# A nanobody against a Pseudomonas Rap1a domain protein

An aspartate stood out at the binding site, a negative charge on a helical surface otherwise rich in valine, leucine and alanine. It belonged to the target, a Rap1a immunity protein domain-containing protein from Pseudomonas. The binder was a nanobody (VHH), varied by a script one replacement at a time. All structures and effects were computed, with each verdict resting on a prediction and none on an experiment.

Target sequence: MKAGIVAVAVLAGMCGLDTYAHAETGNEMAENCRAFLKEKIPSDKYFNAGVCAGFVHGVTDTLVLARVASPETIAICIPHEGFTMGQAAKVLLKYLDDHPETLHENVSMLAAQAYRAAYPCN

Starting nanobody: QLQLVESGGGLVQAGGSLRLSCTASGSAYAMGWFRQGPGKEREFVAVISWSSGITYYVDSVKGRFTISRDNAKNTLYLQMNSLKSEDTAVYYCAAIIWRGYRLIYYWGKGTRVTVSS

The predicted pose of the binder on its target:
Amino acid sequence: MKAGIVAVAVLAGMCGLDTYAHAETGNEMAENCRAFLKEKIPSDKYFNAGVCAGFVHGVTDTLVLARVASPETIAICIPHEGFTMGQAAKVLLKYLDDHPETLHENVSMLAAQAYRAAYPCN
Amino acid sequence: QLQLVESGGGLVQAGGSLRLSCTASGSAYAMGWFRQGPGKEREFVAVISWSSGITYYVDSVKGRFTISRDNAKNTLYLQMNSLKSEDTAVYYCAAIIWRGYRLIYYWGKGTRVTVSS
């Protein structure tokens, strides 16, 4: 992965005091994002859906800020007009489903890879 | 037409602290601080997302500088602690706005920070 400056963890929306935000995997986030993307979110899955929405918001926002900091290093051009957290979650979930061999890995790294693949700066 | 007014610059001894302020006349996607030292190009210092509050810092200031905002006052801050002589620069407030896929920067006039040994 070439996105060495994108390893920013989203801490505030992911977990309680007994877990560290960087421990979550593609497996866990895929489940969260499946819940978020349902037309009607089951009541016992509101937290899971919120974790997905917060995660994709934090990652995509961080990628834009990293481009502000180092435009030559970040080659990920997140759209603005019409771009929603639902779209961000769909892009991430498709990437995770397409790469089951990586689902045990750190989800922040997988998300950066997903958005780099979906939104190259051309 | 976004107007940015910086304040808080000055002369401080190494190890000291300063707090910079920047008041904006309108909204932006993100606001940040850049600096230009003597004979150098303008460089990134820190940025904060207006909506999410997520921050990003250049490595050389991590742990020493804190960027923050007050949405009610439409004001950006930079708390600078443990200042070093290499922090001497004109500090510019920037507002970053989307235009399609491009990020457009509006700049303040700058406030000078001098760190003496």

Numbering ran sequentially along each chain, without an antibody scheme. At the start, the binder's Tyr29, Ser49 and Ser52 made hydrogen bonds to that aspartate, Asp61. Hydrophobic binder side chains covered the target's Val64, Leu65, Val68 and Ala69, while the third binding loop, CDR3, reached His80 in a target loop.

## 1. Alanine in place of Ser49

The first round put alanine in place of Ser49 in CDR2, and the predicted effect was positive. The hydrogen bond to the target's Asp61 disappeared, but contact with Leu65 remained. The binder's Tyr56 also reached Leu65, and its Trp98 traded a hydrogen bond with target His80 for one to the backbone of Ile78. A methyl group may have suited the neighbouring leucine better than a hydroxyl, especially as Asp61 had other partners. This variant became the running best.

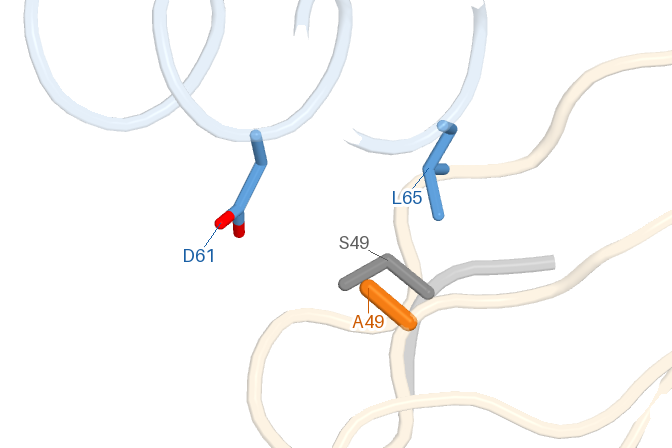
Alanine (orange) in place of the binder's Ser49 (gray), with target residues Asp61 and Leu65 in blue. Each close-up shows one of several predicted models, with close polar atoms joined by dashes; the text follows the consensus of the predictions, so the two can differ.

## 2. Arginine in place of Tyr101

Arginine in place of Tyr101, in CDR3, had a neutral predicted effect. Tyrosine had rested against the target's Cys77 and Pro79, with its backbone hydrogen-bonded to Arg67, whereas arginine only grazed Cys77 and Pro120. The ring's contacts seemed dispensable, but nothing was gained, and tyrosine stayed.

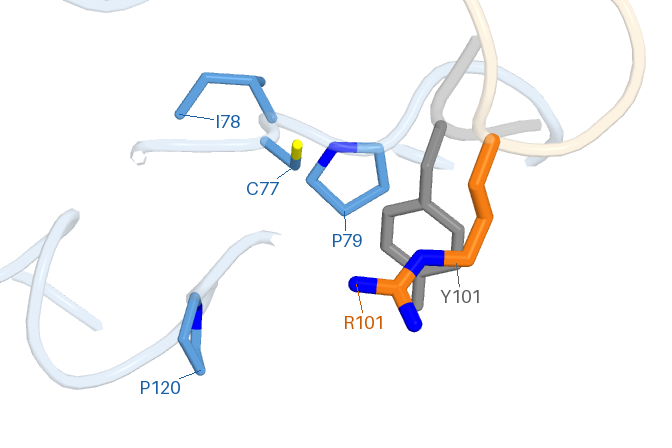
Arginine in place of Tyr101, beside the target's Cys77, Ile78, Pro79 and Pro120.

## 3. Serine in place of Arg99

With serine in place of Arg99, also in CDR3, the prediction was essentially unchanged. Either side chain merely brushed the target's Glu81. Despite their opposite charges, arginine and glutamate had formed no salt bridge, so there was probably little to lose. The replacement was not kept.

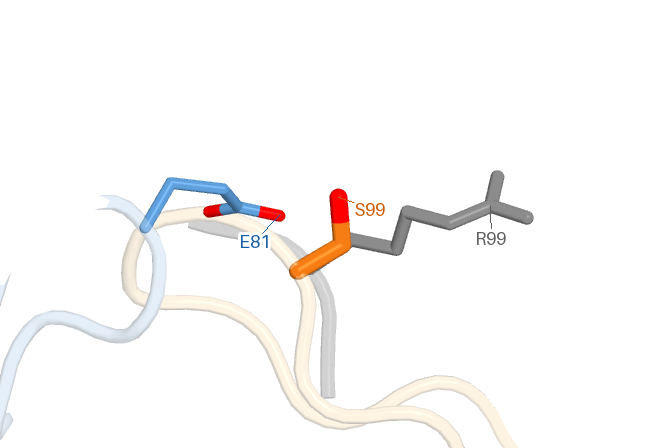
Serine in place of Arg99, near the target's Glu81.

## 4. Tyrosine in place of Ala49

Tyrosine in place of Ala49 had a strongly negative predicted effect. Alanine had sat against the target's Leu65, but the variant could not be placed on the target with confidence. A large ring probably did not fit a space that had accepted serine and alanine. The running best retained Ala49.

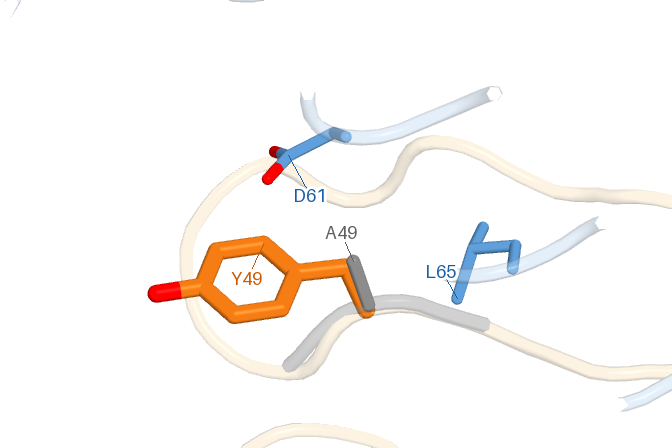
Tyrosine in place of Ala49, laid onto the earlier design's pose beside the target's Asp61 and Leu65.

## 5. Phenylalanine in place of Tyr56

This round put phenylalanine in place of Tyr56, just past CDR2, and the predicted effect was sharply negative. Tyrosine had covered the target's Leu65, Ala66 and Ala69; with phenylalanine, no reliable arrangement of the complex emerged. The missing hydroxyl had made no hydrogen bond to the target, so the contacts did not explain the loss. Tyrosine remained.

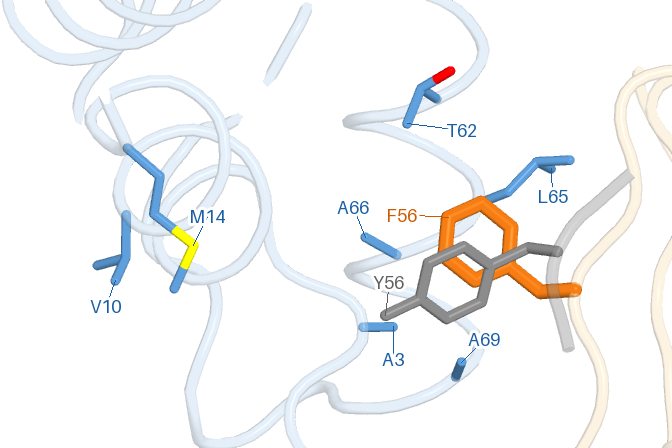
Phenylalanine in place of Tyr56, with target residues including Val10, Leu65, Ala66 and Ala69.

## 6. Isoleucine in place of Trp98

For isoleucine in place of Trp98, in CDR3, the predicted effect was positive. Tryptophan had touched the target's Val64, Ile78, Pro79 and His80, with hydrogen bonds to Ile78 and His80. Isoleucine kept only the packing against Val64 and His80. The binder's Gly100 also lost its hydrogen bonds to that target loop, and Tyr101 left Pro79, while Tyr29 gained contact with His80.

A sparser interface thus ranked higher, which the contacts alone did not explain; perhaps the smaller side chain let CDR3 settle with less strain. Ile98 joined Ala49 in the running best.

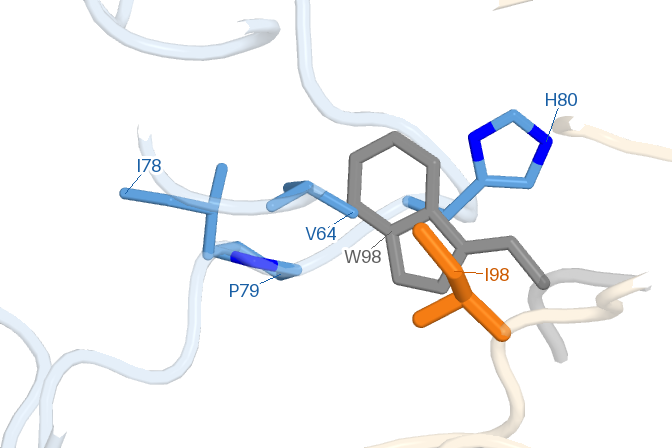
Isoleucine in place of Trp98, beside the target's Val64, Ile78, Pro79 and His80.

## 7. Arginine in place of Tyr101, with Ile98 present

Arginine in place of Tyr101 came up again, and this time the predicted effect was positive. It preserved the backbone hydrogen bond to the target's Arg67 and the contact with Cys77, and added a hydrogen bond to the backbone of Pro120. Arginine's long side chain is well suited to reaching a carbonyl oxygen.

Only binder position 98 differed from round 2, so the value of this replacement depended on its neighbour, possibly through the seating of the loop. Arg101 was carried forward.

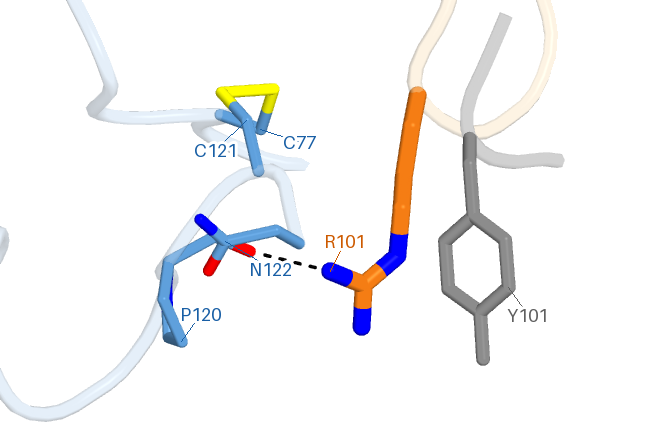
Arginine in place of Tyr101, with the target's Cys77, Pro120, Cys121 and Asn122.

## 8. Arginine in place of Tyr105

Near the end of CDR3, arginine in place of Tyr105 gave a negative predicted effect. The hydrogen bond to the backbone of the target's Val68 survived, but this position no longer packed against the valine. The binder's Phe34 gained contact with it, apparently without making up for the lost ring. Tyr105 stayed.

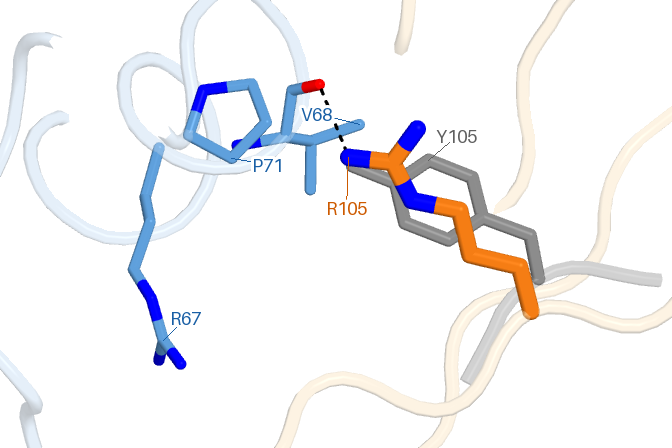
Arginine in place of Tyr105, beside the target's Arg67, Val68 and Pro71.

## 9. Phenylalanine in place of Tyr105

Phenylalanine in place of Tyr105 was neutral in the prediction. It kept the packing against the target's Val68 and gave up the hydrogen bond, the reverse of arginine. Together, the two rounds suggested that covering the valine mattered more than bonding to its backbone. The running best was unchanged.

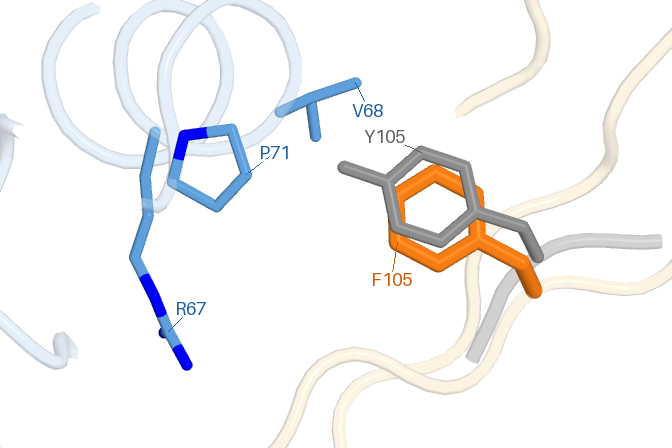
Phenylalanine in place of Tyr105, with the target's Arg67, Val68 and Pro71.

## 10. Arginine in place of Tyr29

In CDR1, arginine in place of Tyr29 had a negative predicted effect. The hydrogen bond to the target's Asp61 became a salt bridge, and contacts with Val64 and His80 persisted. The charge pair may not have repaid the cost of stripping water from a flexible, charged side chain beside valine. Tyrosine was retained.

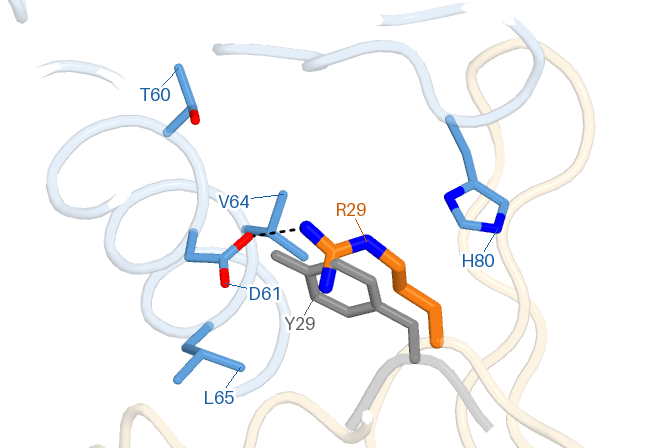
Arginine in place of Tyr29, near the target's Asp61, Val64 and His80.

## 11. Proline in place of Tyr56

With proline in place of Tyr56, the predicted effect was strongly negative. Tyrosine by now spanned the target's Val10, Leu65, Ala66 and Ala69, of which proline reached only Leu65. The binder's Phe44 gained contact with target Val68, but Tyr105 lost its hydrogen bond there. Besides covering less surface, proline may have distorted the binder's strand. It was discarded.

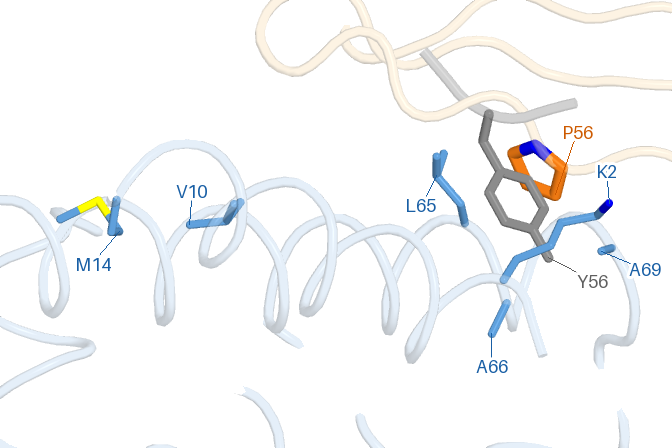
Proline in place of Tyr56, with target residues including Val10, Leu65, Ala66 and Ala69.

## 12. Histidine in place of Tyr29

Histidine in place of Tyr29 produced a large negative predicted effect. It touched and hydrogen-bonded to the target's His80 but left Asp61 and Val64. The binder's Ile54 and Ile98 also lost contact with Leu65 and Val64, respectively. The shorter side chain seemed unable to bridge the target's helix and loop, and Tyr29 stayed.

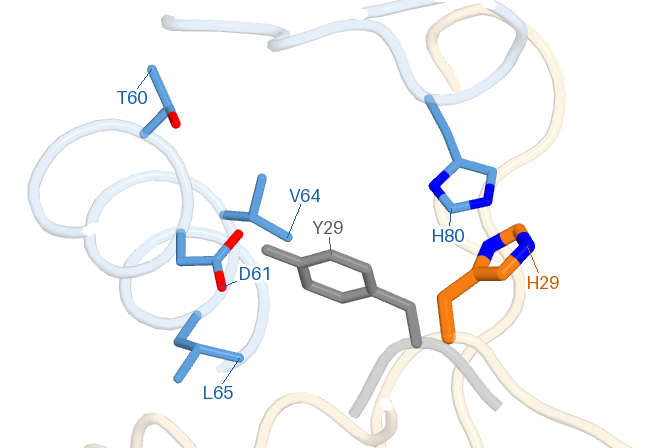
Histidine in place of Tyr29, beside the target's Asp61, Val64, Leu65 and His80.

## 13. Methionine in place of Tyr56

Methionine in place of Tyr56 left the prediction about level. It covered the target's Leu65, Ala66 and Ala69, though not Val10. The binder's Phe34 and Phe44 gained contact with target Val68, while Tyr105 lost its hydrogen bond. An aromatic ring and a hydroxyl therefore both appeared optional, leaving the phenylalanine result unexplained. The running best kept tyrosine.

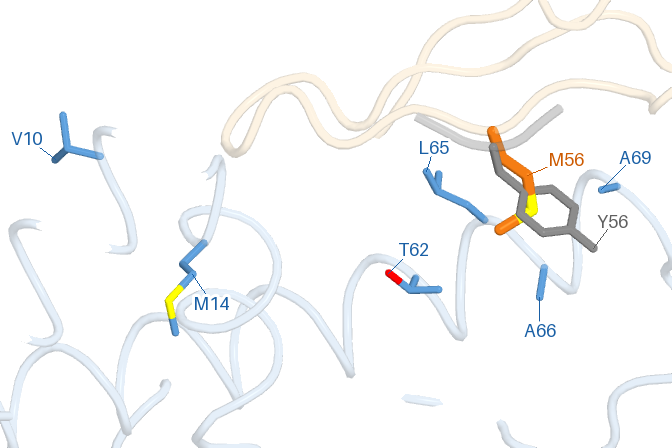
Methionine in place of Tyr56, near the target's Val10, Leu65, Ala66 and Ala69.

## 14. Alanine in place of Ile96

Early in CDR3, alanine in place of Ile96 had a severely negative predicted effect. Isoleucine had pressed against the target's Val68, and the variant yielded no dependable binding geometry. Its bulk may have sealed the interface, supported the loop, or both. Ile96 remained.

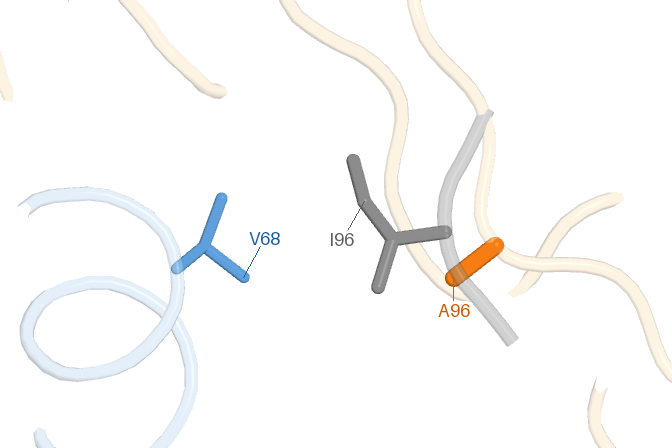
Alanine in place of Ile96, laid onto the earlier design's pose next to the target's Val68.

## 15. Aspartate in place of Tyr29

Aspartate in place of Tyr29 was strongly negative in its predicted effect. Like histidine, it engaged only the target's His80, and the binder's Ile54 and Ile98 again parted from Leu65 and Val64. Repulsion from target Asp61 may have contributed, but the resemblance to histidine pointed to inadequate reach. The replacement was dropped.

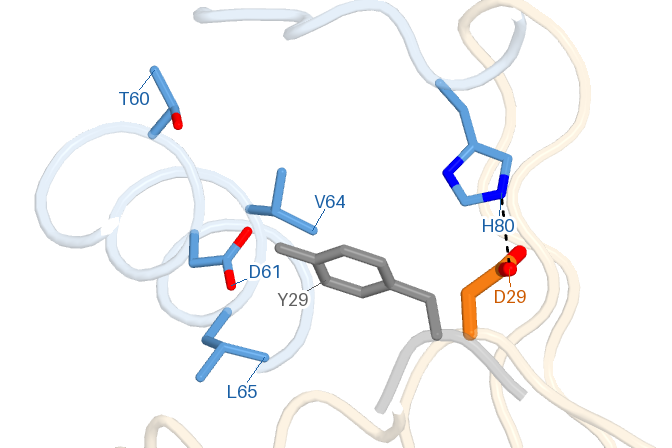
Aspartate in place of Tyr29, with the target's Asp61, Val64, Leu65 and His80.

## 16. Valine in place of Ile54

Valine in place of Ile54, in CDR2, had no appreciable predicted effect. It kept contact with the target's Leu65 and touched Asp61 instead of Gly58. Either branched side chain seemed sufficient to cover the leucine, and the running best retained isoleucine.

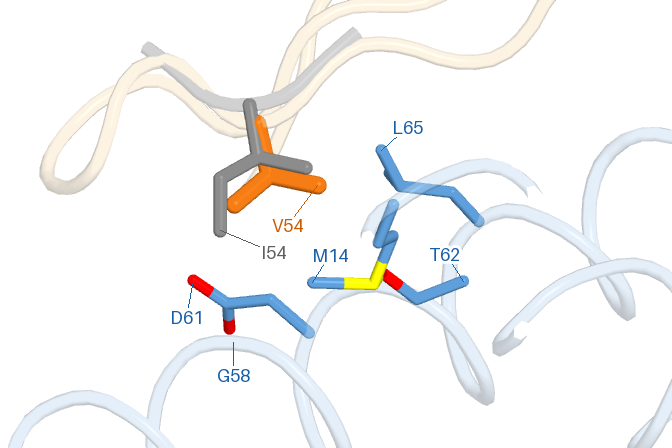
Valine in place of Ile54, beside the target's Gly58, Asp61 and Leu65.

## What the predictions favored

The best design overall came from round 7 and combined Ala49, Ile98 and Arg101. It ranked far above the start, with a confidently predicted interface.

Final nanobody: QLQLVESGGGLVQAGGSLRLSCTASGSAYAMGWFRQGPGKEREFVAVIAWSSGITYYVDSVKGRFTISRDNAKNTLYLQMNSLKSEDTAVYYCAAIIIRGRRLIYYWGKGTRVTVSS

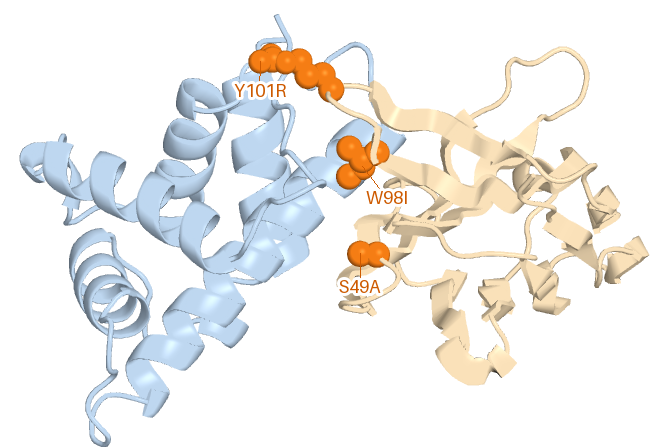
The final complex, with the target pale blue, the binder pale orange and side chains that differ from the start as orange spheres.

The predictions favored hydrophobic cover along the target's helix. The binder's Val47, Ala49, Ile54 and Tyr56 surrounded Leu65, its Phe44 met Ala69, and its Ile96, Leu103 and Tyr105 gathered on Val68. Position 49 did best when small, 96 needed more bulk than alanine, and 54 accepted isoleucine or valine. Tyrosine or phenylalanine served at 105, and tyrosine or methionine at 56.

At the target's Asp61, the favored design offered neutral hydrogen-bond donors, Ser52 and Tyr29, with the latter also spanning Val64 and His80. Toward the target's loops, isoleucine was preferred to tryptophan at 98, and with it, arginine at 101.

The predictions argued against tyrosine at 49, alanine at 96, arginine at 105, proline or phenylalanine at 56, and arginine, histidine or aspartate at 29. On this surface, well-fitted nonpolar contact generally appeared to matter more than an extra hydrogen bond or charge pair.